# Minibinder variants against 7,8-dihydroneopterin aldolase

The target was the Blastochloris 7,8-dihydroneopterin aldolase, an enzyme of folate biosynthesis. The sequence used may represent a single domain.

Target sequence: MSGHAGDRLFVTGLTLHAFHGCHAFEAKLGQRFVLDLVLELDLAAAAASDRLEDTASYDAIVEVARDAFCSRRFKLVEAAAGAVADALLAAFERLECVRVTVHKPNAPLEAVFADVGATLVRRRPQS

Starting minibinder, 63 residues: SRRELRLLLIFLKKYVPDVLYGSGPHLIPYSEEEKVSMLETAREVLEEEIREVREEEEEEEEQ

This is the structural model for those sequences.
Amino acid sequence: MSGHAGDRLFVTGLTLHAFHGCHAFEAKLGQRFVLDLVLELDLAAAAASDRLEDTASYDAIVEVARDAFCSRRFKLVEAAAGAVADALLAAFERLECVRVTVHKPNAPLEAVFADVGATLVRRRPQS
Amino acid sequence: SRRELRLLLIFLKKYVPDVLYGSGPHLIPYSEEEKVSMLETAREVLEEEIREVREEEEEEEEQ
Repeated sequence: MSGHAGDRLFVTGLTLHAFHGCHAFEAKLGQRFVLDLVLELDLAAAAASDRLEDTASYDAIVEVARDAFCSRRFKLVEAAAGAVADALLAAFERLECVRVTVHKPNAPLEAVFADVGATLVRRRPQS
Repeated sequence: SRRELRLLLIFLKKYVPDVLYGSGPHLIPYSEEEKVSMLETAREVLEEEIREVREEEEEEEEQ
């Protein structure tokens, strides 16, 4: 049962235009965000069977994340990251944990920087 | 306010090249129609913020 520690799928650099932010001009104009997703689940069955139904497809992962990220406007990237994490957990019952990193490279700050963002980790609740 | 205009200008300095060409390893390939529409909207947002700053300064001078 627990012999799969460290198994994960990932999507890196998922680039989306969205309207998150606290400034009125952010809500009006939007900006580029970049998402990194790490999905922890047991991959032993898929690795043995070579069947798509035994894993989570990248197409489905991307579609769920895009919809959750873009269907609502949030003020905080933390809230947007949480929405993506919750949507992924709801869509993939075998998903044990998800890490969502949202990058906001064009954040309107009076500073010189390469990137800003947040990483949110959500684990499936245990009963 | 002048702070909000300054932040908008900082934002547009990154936004405009990003819309036209992209500005890093992750690009969104906007259509030519999208680029025009997005830049027209940016112009409108900038004009409104400039107007708001001018109105604020005029009110301060009258007081």

The target's site comprised a helix bearing Phe25, Lys28 and Leu29, strands bearing Thr15, His17 and Arg32, and a loop running through Asn106 to Glu110.

The binder's first helix laid Leu7, Leu8 and Phe11 against the target's Phe25, while its Arg3 and Arg6 paired with the target's Glu110 and its Asp18 with Arg32. A binder loop carrying His26, Ile28 and Tyr30 crossed the strands, and the second helix rested Thr41 and Val45 against the target's helix.

All structures and binding effects here came from computation, with no measurement behind them. Each variant was built on, and compared with, the best design so far, the incumbent. Mutations always refer to binder residues.

## Leu8→Phe, Tyr30→Ile and Met38→Thr

Leu8→Phe, Tyr30→Ile and Met38→Thr were flagged for a large predicted affinity loss. Phe8 kept the target's Phe25 and added Leu29, but Ile30 gave up the hydrogen bond and packing that tyrosine had offered the target's His17. Thr38, in the second helix, lost an already marginal contact. The binder's Tyr15 and His26 also shed interactions. Losing the tyrosine was a plausible cause, though it was not isolated.

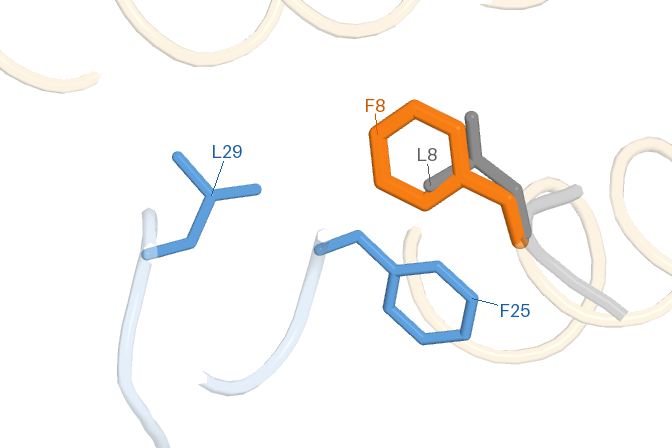
Leu8→Phe beside the target's Phe25 and Leu29, with the old side chain gray, the new one orange and target residues blue. These views use one predicted model apiece and draw its polar contacts as dashes; only those that persist from model to model count as bonds in the text.

## Lys14→Arg

For Lys14→Arg, the computed binding call was essentially unchanged. In the first helix, lysine had leaned against the target's Asn106, and arginine reached Phe113 as well. The added contact brought no evident benefit, and the starting design remained the incumbent.

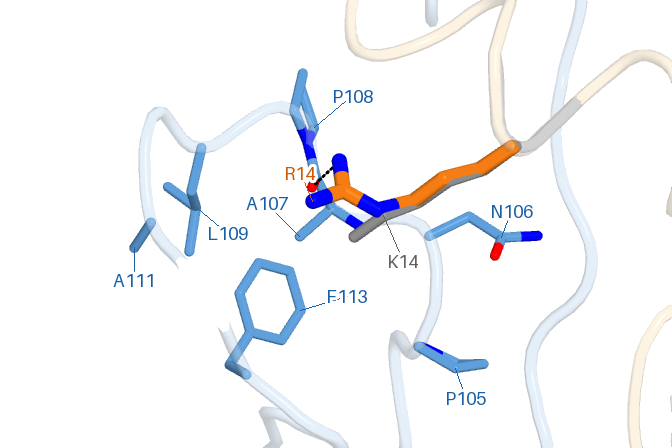
Lys14→Arg with the target's Asn106, Phe113 and neighboring residues.

## Lys14→Gly, Pro29→Asn and Gln63→Asp

With Lys14→Gly, Pro29→Asn and Gln63→Asp, engagement with the target was expected to be preserved. Glycine only grazed the target's Asn106, and binder positions 29 and 63 made no lasting contact before or after. Together with the arginine result, this suggested that the side chain at position 14 contributed little. The incumbent stayed.

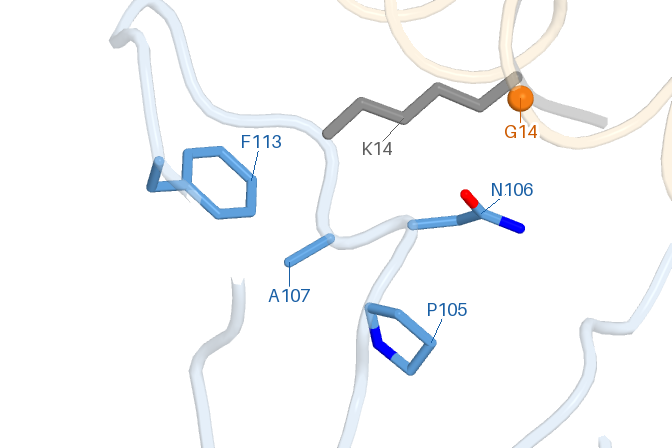
Lys14→Gly near the target's Pro105, Asn106, Ala107 and Phe113.

## Leu27→Ala

Leu27→Ala pushed predicted binding upward and became the new incumbent. This loop residue went from brushing the target's Thr15 to brushing Arg32, while the binder's His26 lost its packing with Thr15 and its backbone hydrogen bond to Arg32. The contacts did not explain the gain. One possibility was that the loop settled more easily without a bulky, little-used side chain.

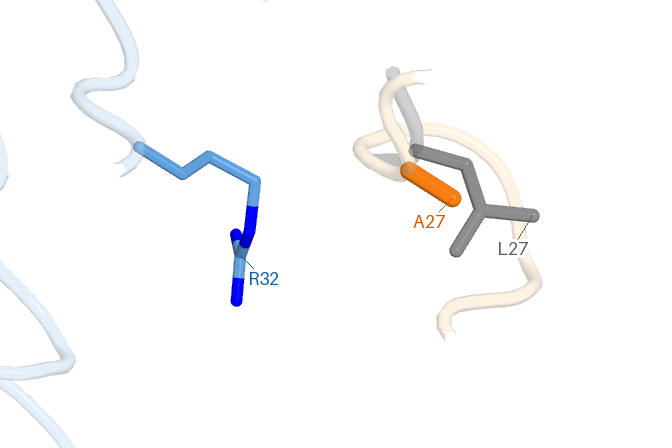
Leu27→Ala beside the target's Arg32.

## Pro25→Val

Variant Pro25→Val was predicted to be affinity-preserving. Both residues merely skimmed the target's Thr15, so the loop apparently did not depend on proline's rigidity here. The mutation was not carried forward.

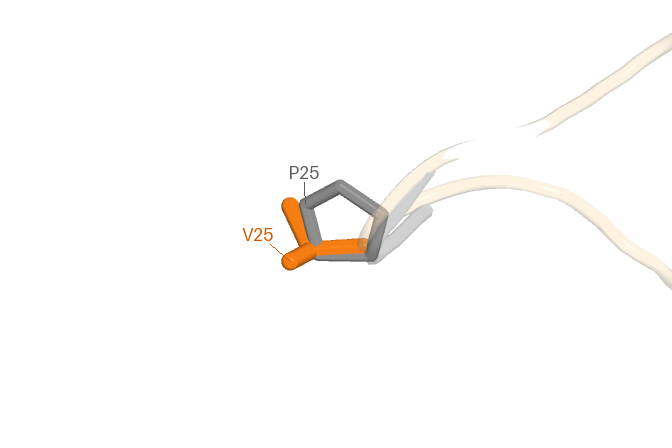
Pro25→Val, with no target residue close enough to draw.

## Ile10→Thr, Leu12→Trp and His26→Ala

With Ile10→Thr, Leu12→Trp and His26→Ala, the modelled binder gripped the target far worse. In the first helix, the smaller threonine loosened isoleucine's contact with the target's Glu110, and tryptophan lost leucine's faint touch on Leu29. In the loop, Ala26 made a backbone hydrogen bond to the target's Thr15 but no longer covered Gly13 and Val34. Lost packing may have accounted for the drop, although no single mutation could be blamed.

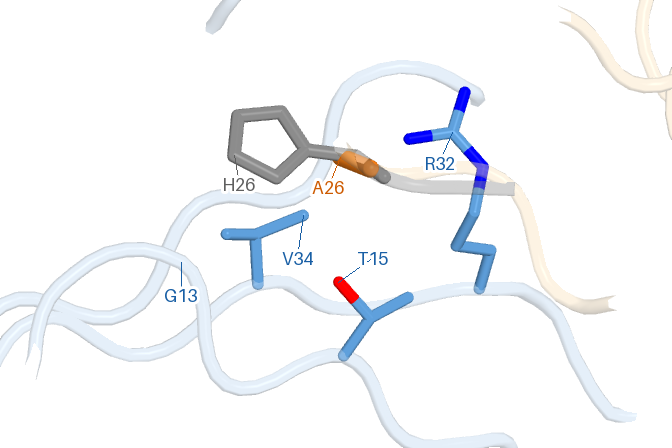
His26→Ala opposite the target's Gly13, Thr15, Arg32 and Val34.

## Glu4→Met, Ile10→Tyr and Ile28→His

The flag on Glu4→Met, Ile10→Tyr and Ile28→His was a predicted affinity loss. Met4 stayed against the target's His23 and Phe25 but lost glutamate's hydrogen bond to His23. Tyr10 added Leu109 to its contact with Glu110, and His28 met the same strand residues as isoleucine. A polar ring may have suited that spot less well, but the variant could not separate the three effects.

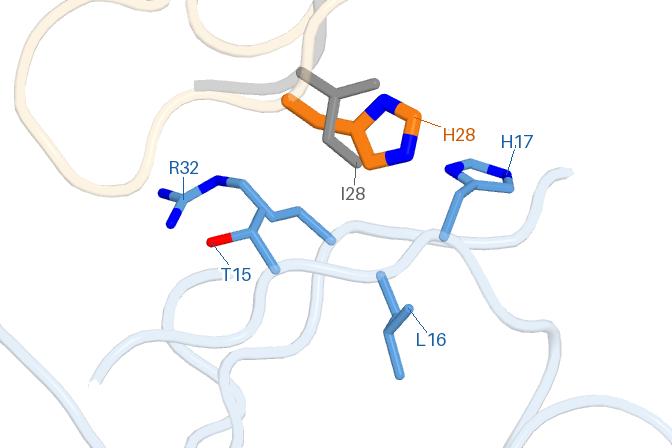
Ile28→His against the target's Thr15, Leu16, His17 and Arg32.

## Ile28→Leu

For Ile28→Leu, the modelled binding call was weaker than the incumbent's. Leucine kept the target's Thr15, Leu16 and His17 but lost Arg32, and new contacts from the binder's His26 to Thr15 did not compensate. Because these isomers are similarly hydrophobic, shape was the likely difference. Isoleucine branches next to the backbone, unlike either leucine or histidine, and may therefore have fitted the strands more closely.

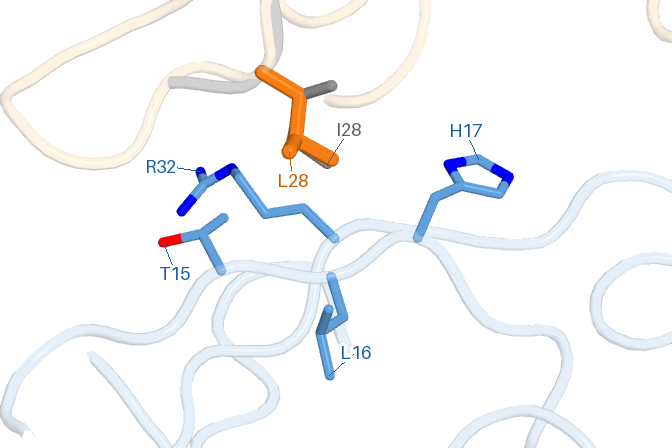
Ile28→Leu with the target's Thr15, Leu16, His17 and Arg32.

## Glu52→Lys

If the binder took on Glu52→Lys, its engagement was expected to hold steady. This second-helix position had no sustained target contact with either charge, which probably explained why the reversal was tolerated. The incumbent kept its glutamate.

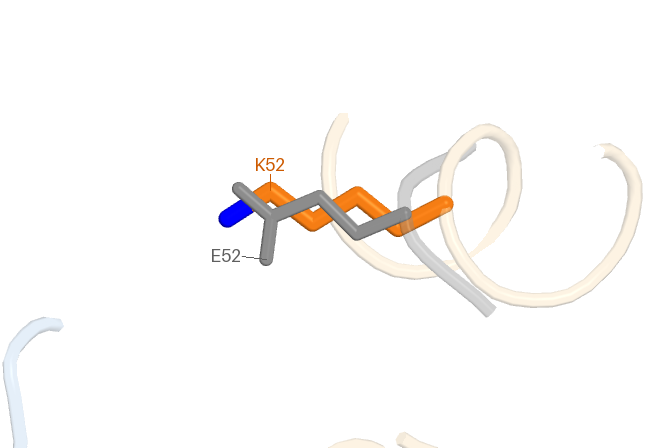
Glu52→Lys, with no target residue near enough to be shown.

## Tyr15→Phe

Tyr15→Phe left predicted binding basically where it was. Removing the hydroxyl from this first-helix residue eliminated a hydrogen bond to the backbone of the target's Leu29, while the ring still lay against that leucine. The bond therefore appeared dispensable. The incumbent was retained.

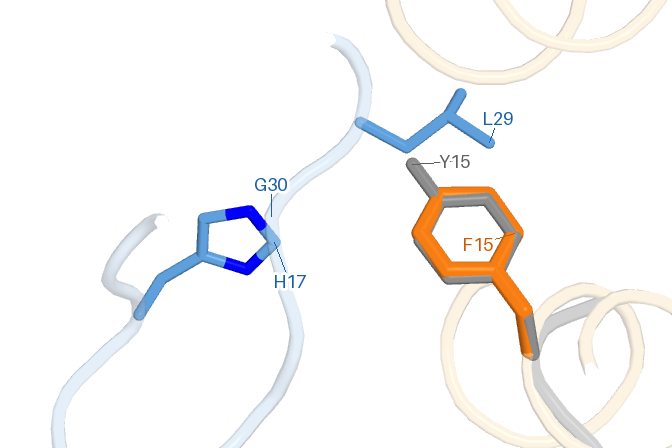
Tyr15→Phe near the target's His17, Leu29 and Gly30.

## Leu7→Arg, Phe11→Tyr and Tyr30→Leu

The variant combining Leu7→Arg, Phe11→Tyr and Tyr30→Leu was annotated as strongly affinity-lowering in the prediction. It could not be placed reliably on the target, so its contacts were unknown. In the incumbent, Leu7 had spanned the target's Phe25, Leu109 and Glu110, and Phe11 had nestled among Phe25, Leu29, Gln31 and Pro108. Adding a charge and a hydroxyl to this largely nonpolar patch could have been costly, as could removing the group that let Tyr30 bond to the target's His17.

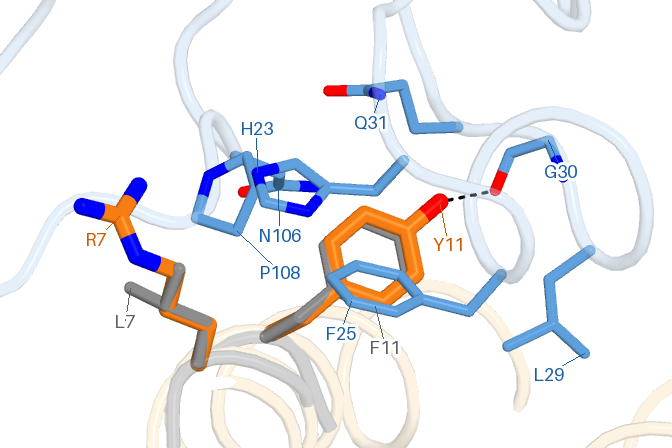
Phe11→Tyr and Leu7→Arg with target residues including Phe25, Leu29, Gln31 and Pro108.

## Ala42→Tyr

With Ala42→Tyr, the binder was predicted to grip the target much worse. Like alanine, the second-helix tyrosine only grazed the target's Leu29, yet contacts shifted across the interface. The binder's Arg6, His26 and Ile28 lost packing with Glu110, Gly13 and Arg32 respectively, while Leu7, Phe11 and Asp18 gained some. The large ring may have disturbed the binder's own packing or its seating on the target.

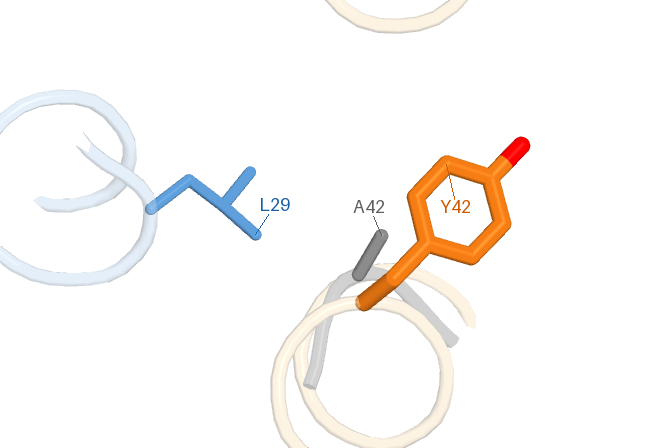
Ala42→Tyr next to the target's Leu29.

## Arg3→Asp

Arg3→Asp was flagged as making little difference to predicted affinity. The salt bridge from the start of the first helix to the target's Glu110 vanished, and the binder's Arg6 and Leu7 also lost packing there. An exposed ion pair often contributes little because water competes for both charges, which may have applied here. The incumbent stood.

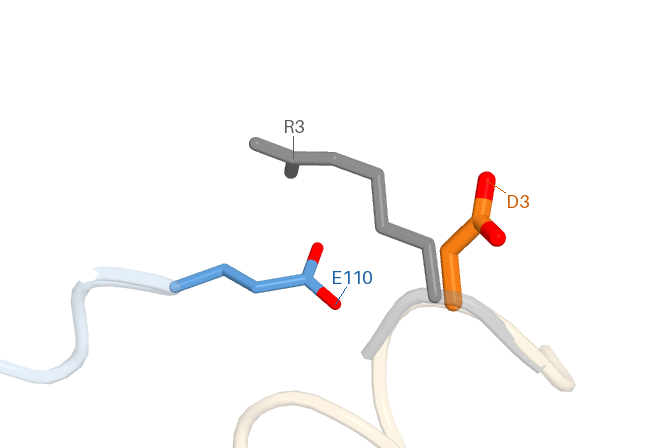
Arg3→Asp and the target's Glu110.

## Pro17→Ala, Glu34→Gln and Glu52→Lys

For Pro17→Ala, Glu34→Gln and Glu52→Lys together, the computed binding call improved, and all three joined Ala27 in the new incumbent. None held a steady target contact before or after, and the binder's Tyr15 lost its hydrogen bond to the target's Leu29, so contacts offered no explanation. Replacing proline may have steadied the first helix, and removing two second-helix glutamates made the binder less acidic. Glu52→Lys alone had been neutral, which pointed to the other mutations or to the combination.

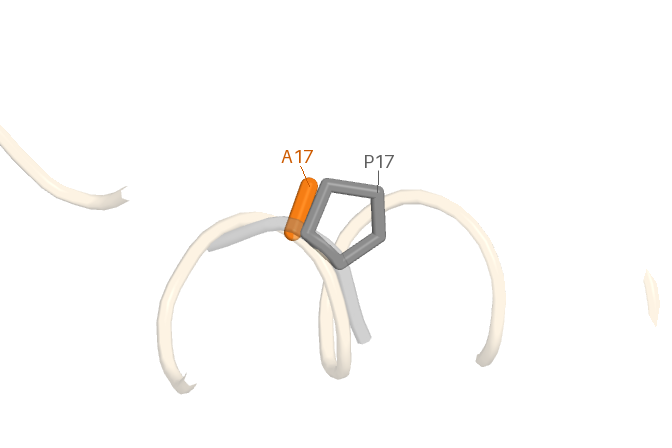
Pro17→Ala, with no target residue within drawing range.

## Glu4→Leu

On adopting Glu4→Leu, the binder was expected to engage the target about as well as before. Leucine kept the contact with the target's Phe25 and gave up the hydrogen bond to His23. This suggested that losing the same bond had not, by itself, caused the drop in the earlier Met4 variant. The incumbent kept Glu4.

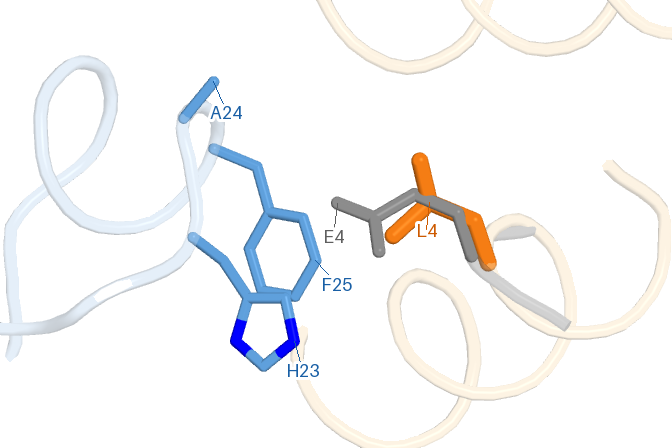
Glu4→Leu beside the target's His23, Ala24 and Phe25.

## Arg3→Lys

Arg3→Lys moved predicted binding essentially nowhere and was not adopted. Lysine kept the positive charge, but the salt bridge to the target's Glu110 faded to a glancing contact. As with aspartate, the binder seemed not to need this pairing.

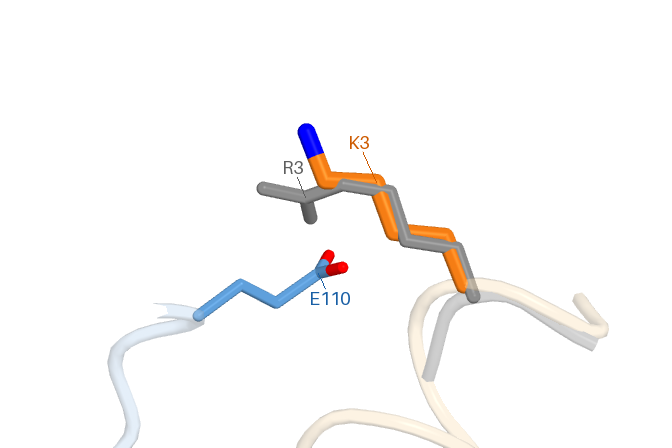
Arg3→Lys near the target's Glu110.

## The final design

The best design carried Pro17→Ala, Leu27→Ala, Glu34→Gln and Glu52→Lys. It was predicted to bind far better than the start, with a confidently modelled interface, although none of these positions made a firm target contact.

Final sequence: SRRELRLLLIFLKKYVADVLYGSGPHAIPYSEEQKVSMLETAREVLEEEIRKVREEEEEEEEQ

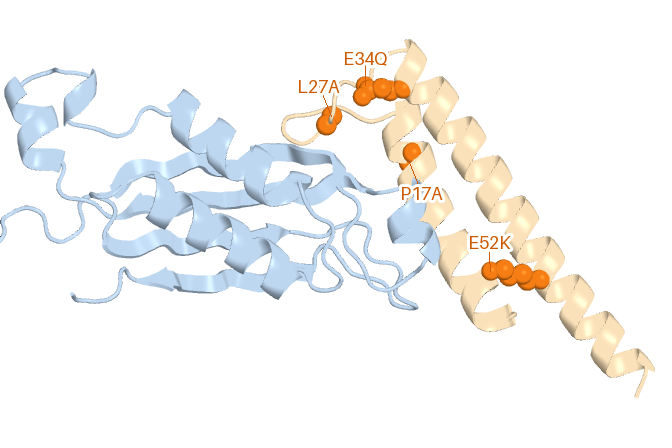
The final complex, with the target pale blue, the binder pale orange and side chains that differ from the start as orange spheres.

## What the target wanted

The predictions favored nonpolar cover for the target's Phe25 and Leu29, supplied by the binder's Leu7, Leu8, Phe11, Val45 and an aromatic ring at position 15. Across the strands, they favored isoleucine at binder position 28, where even leucine fell short. They were also consistent with keeping Tyr30 bonded to the target's His17, His26 over Gly13 and Val34, and Ile10 against Glu110, though these were changed only in combinations. The binder's Asp18 and Arg6 retained salt bridges to the target's Arg32 and Glu110, but their importance went untested.

Binder positions 3, 4, 14 and 25 tolerated substitution, and the Tyr15 hydroxyl appeared optional. The predictions argued against bulk at position 42 and, less conclusively, against added polarity at positions 7 and 11. They favored leaving the central contacts intact while adjusting the binder around them, with alanine at position 27 and the combination of Ala17, Gln34 and Lys52.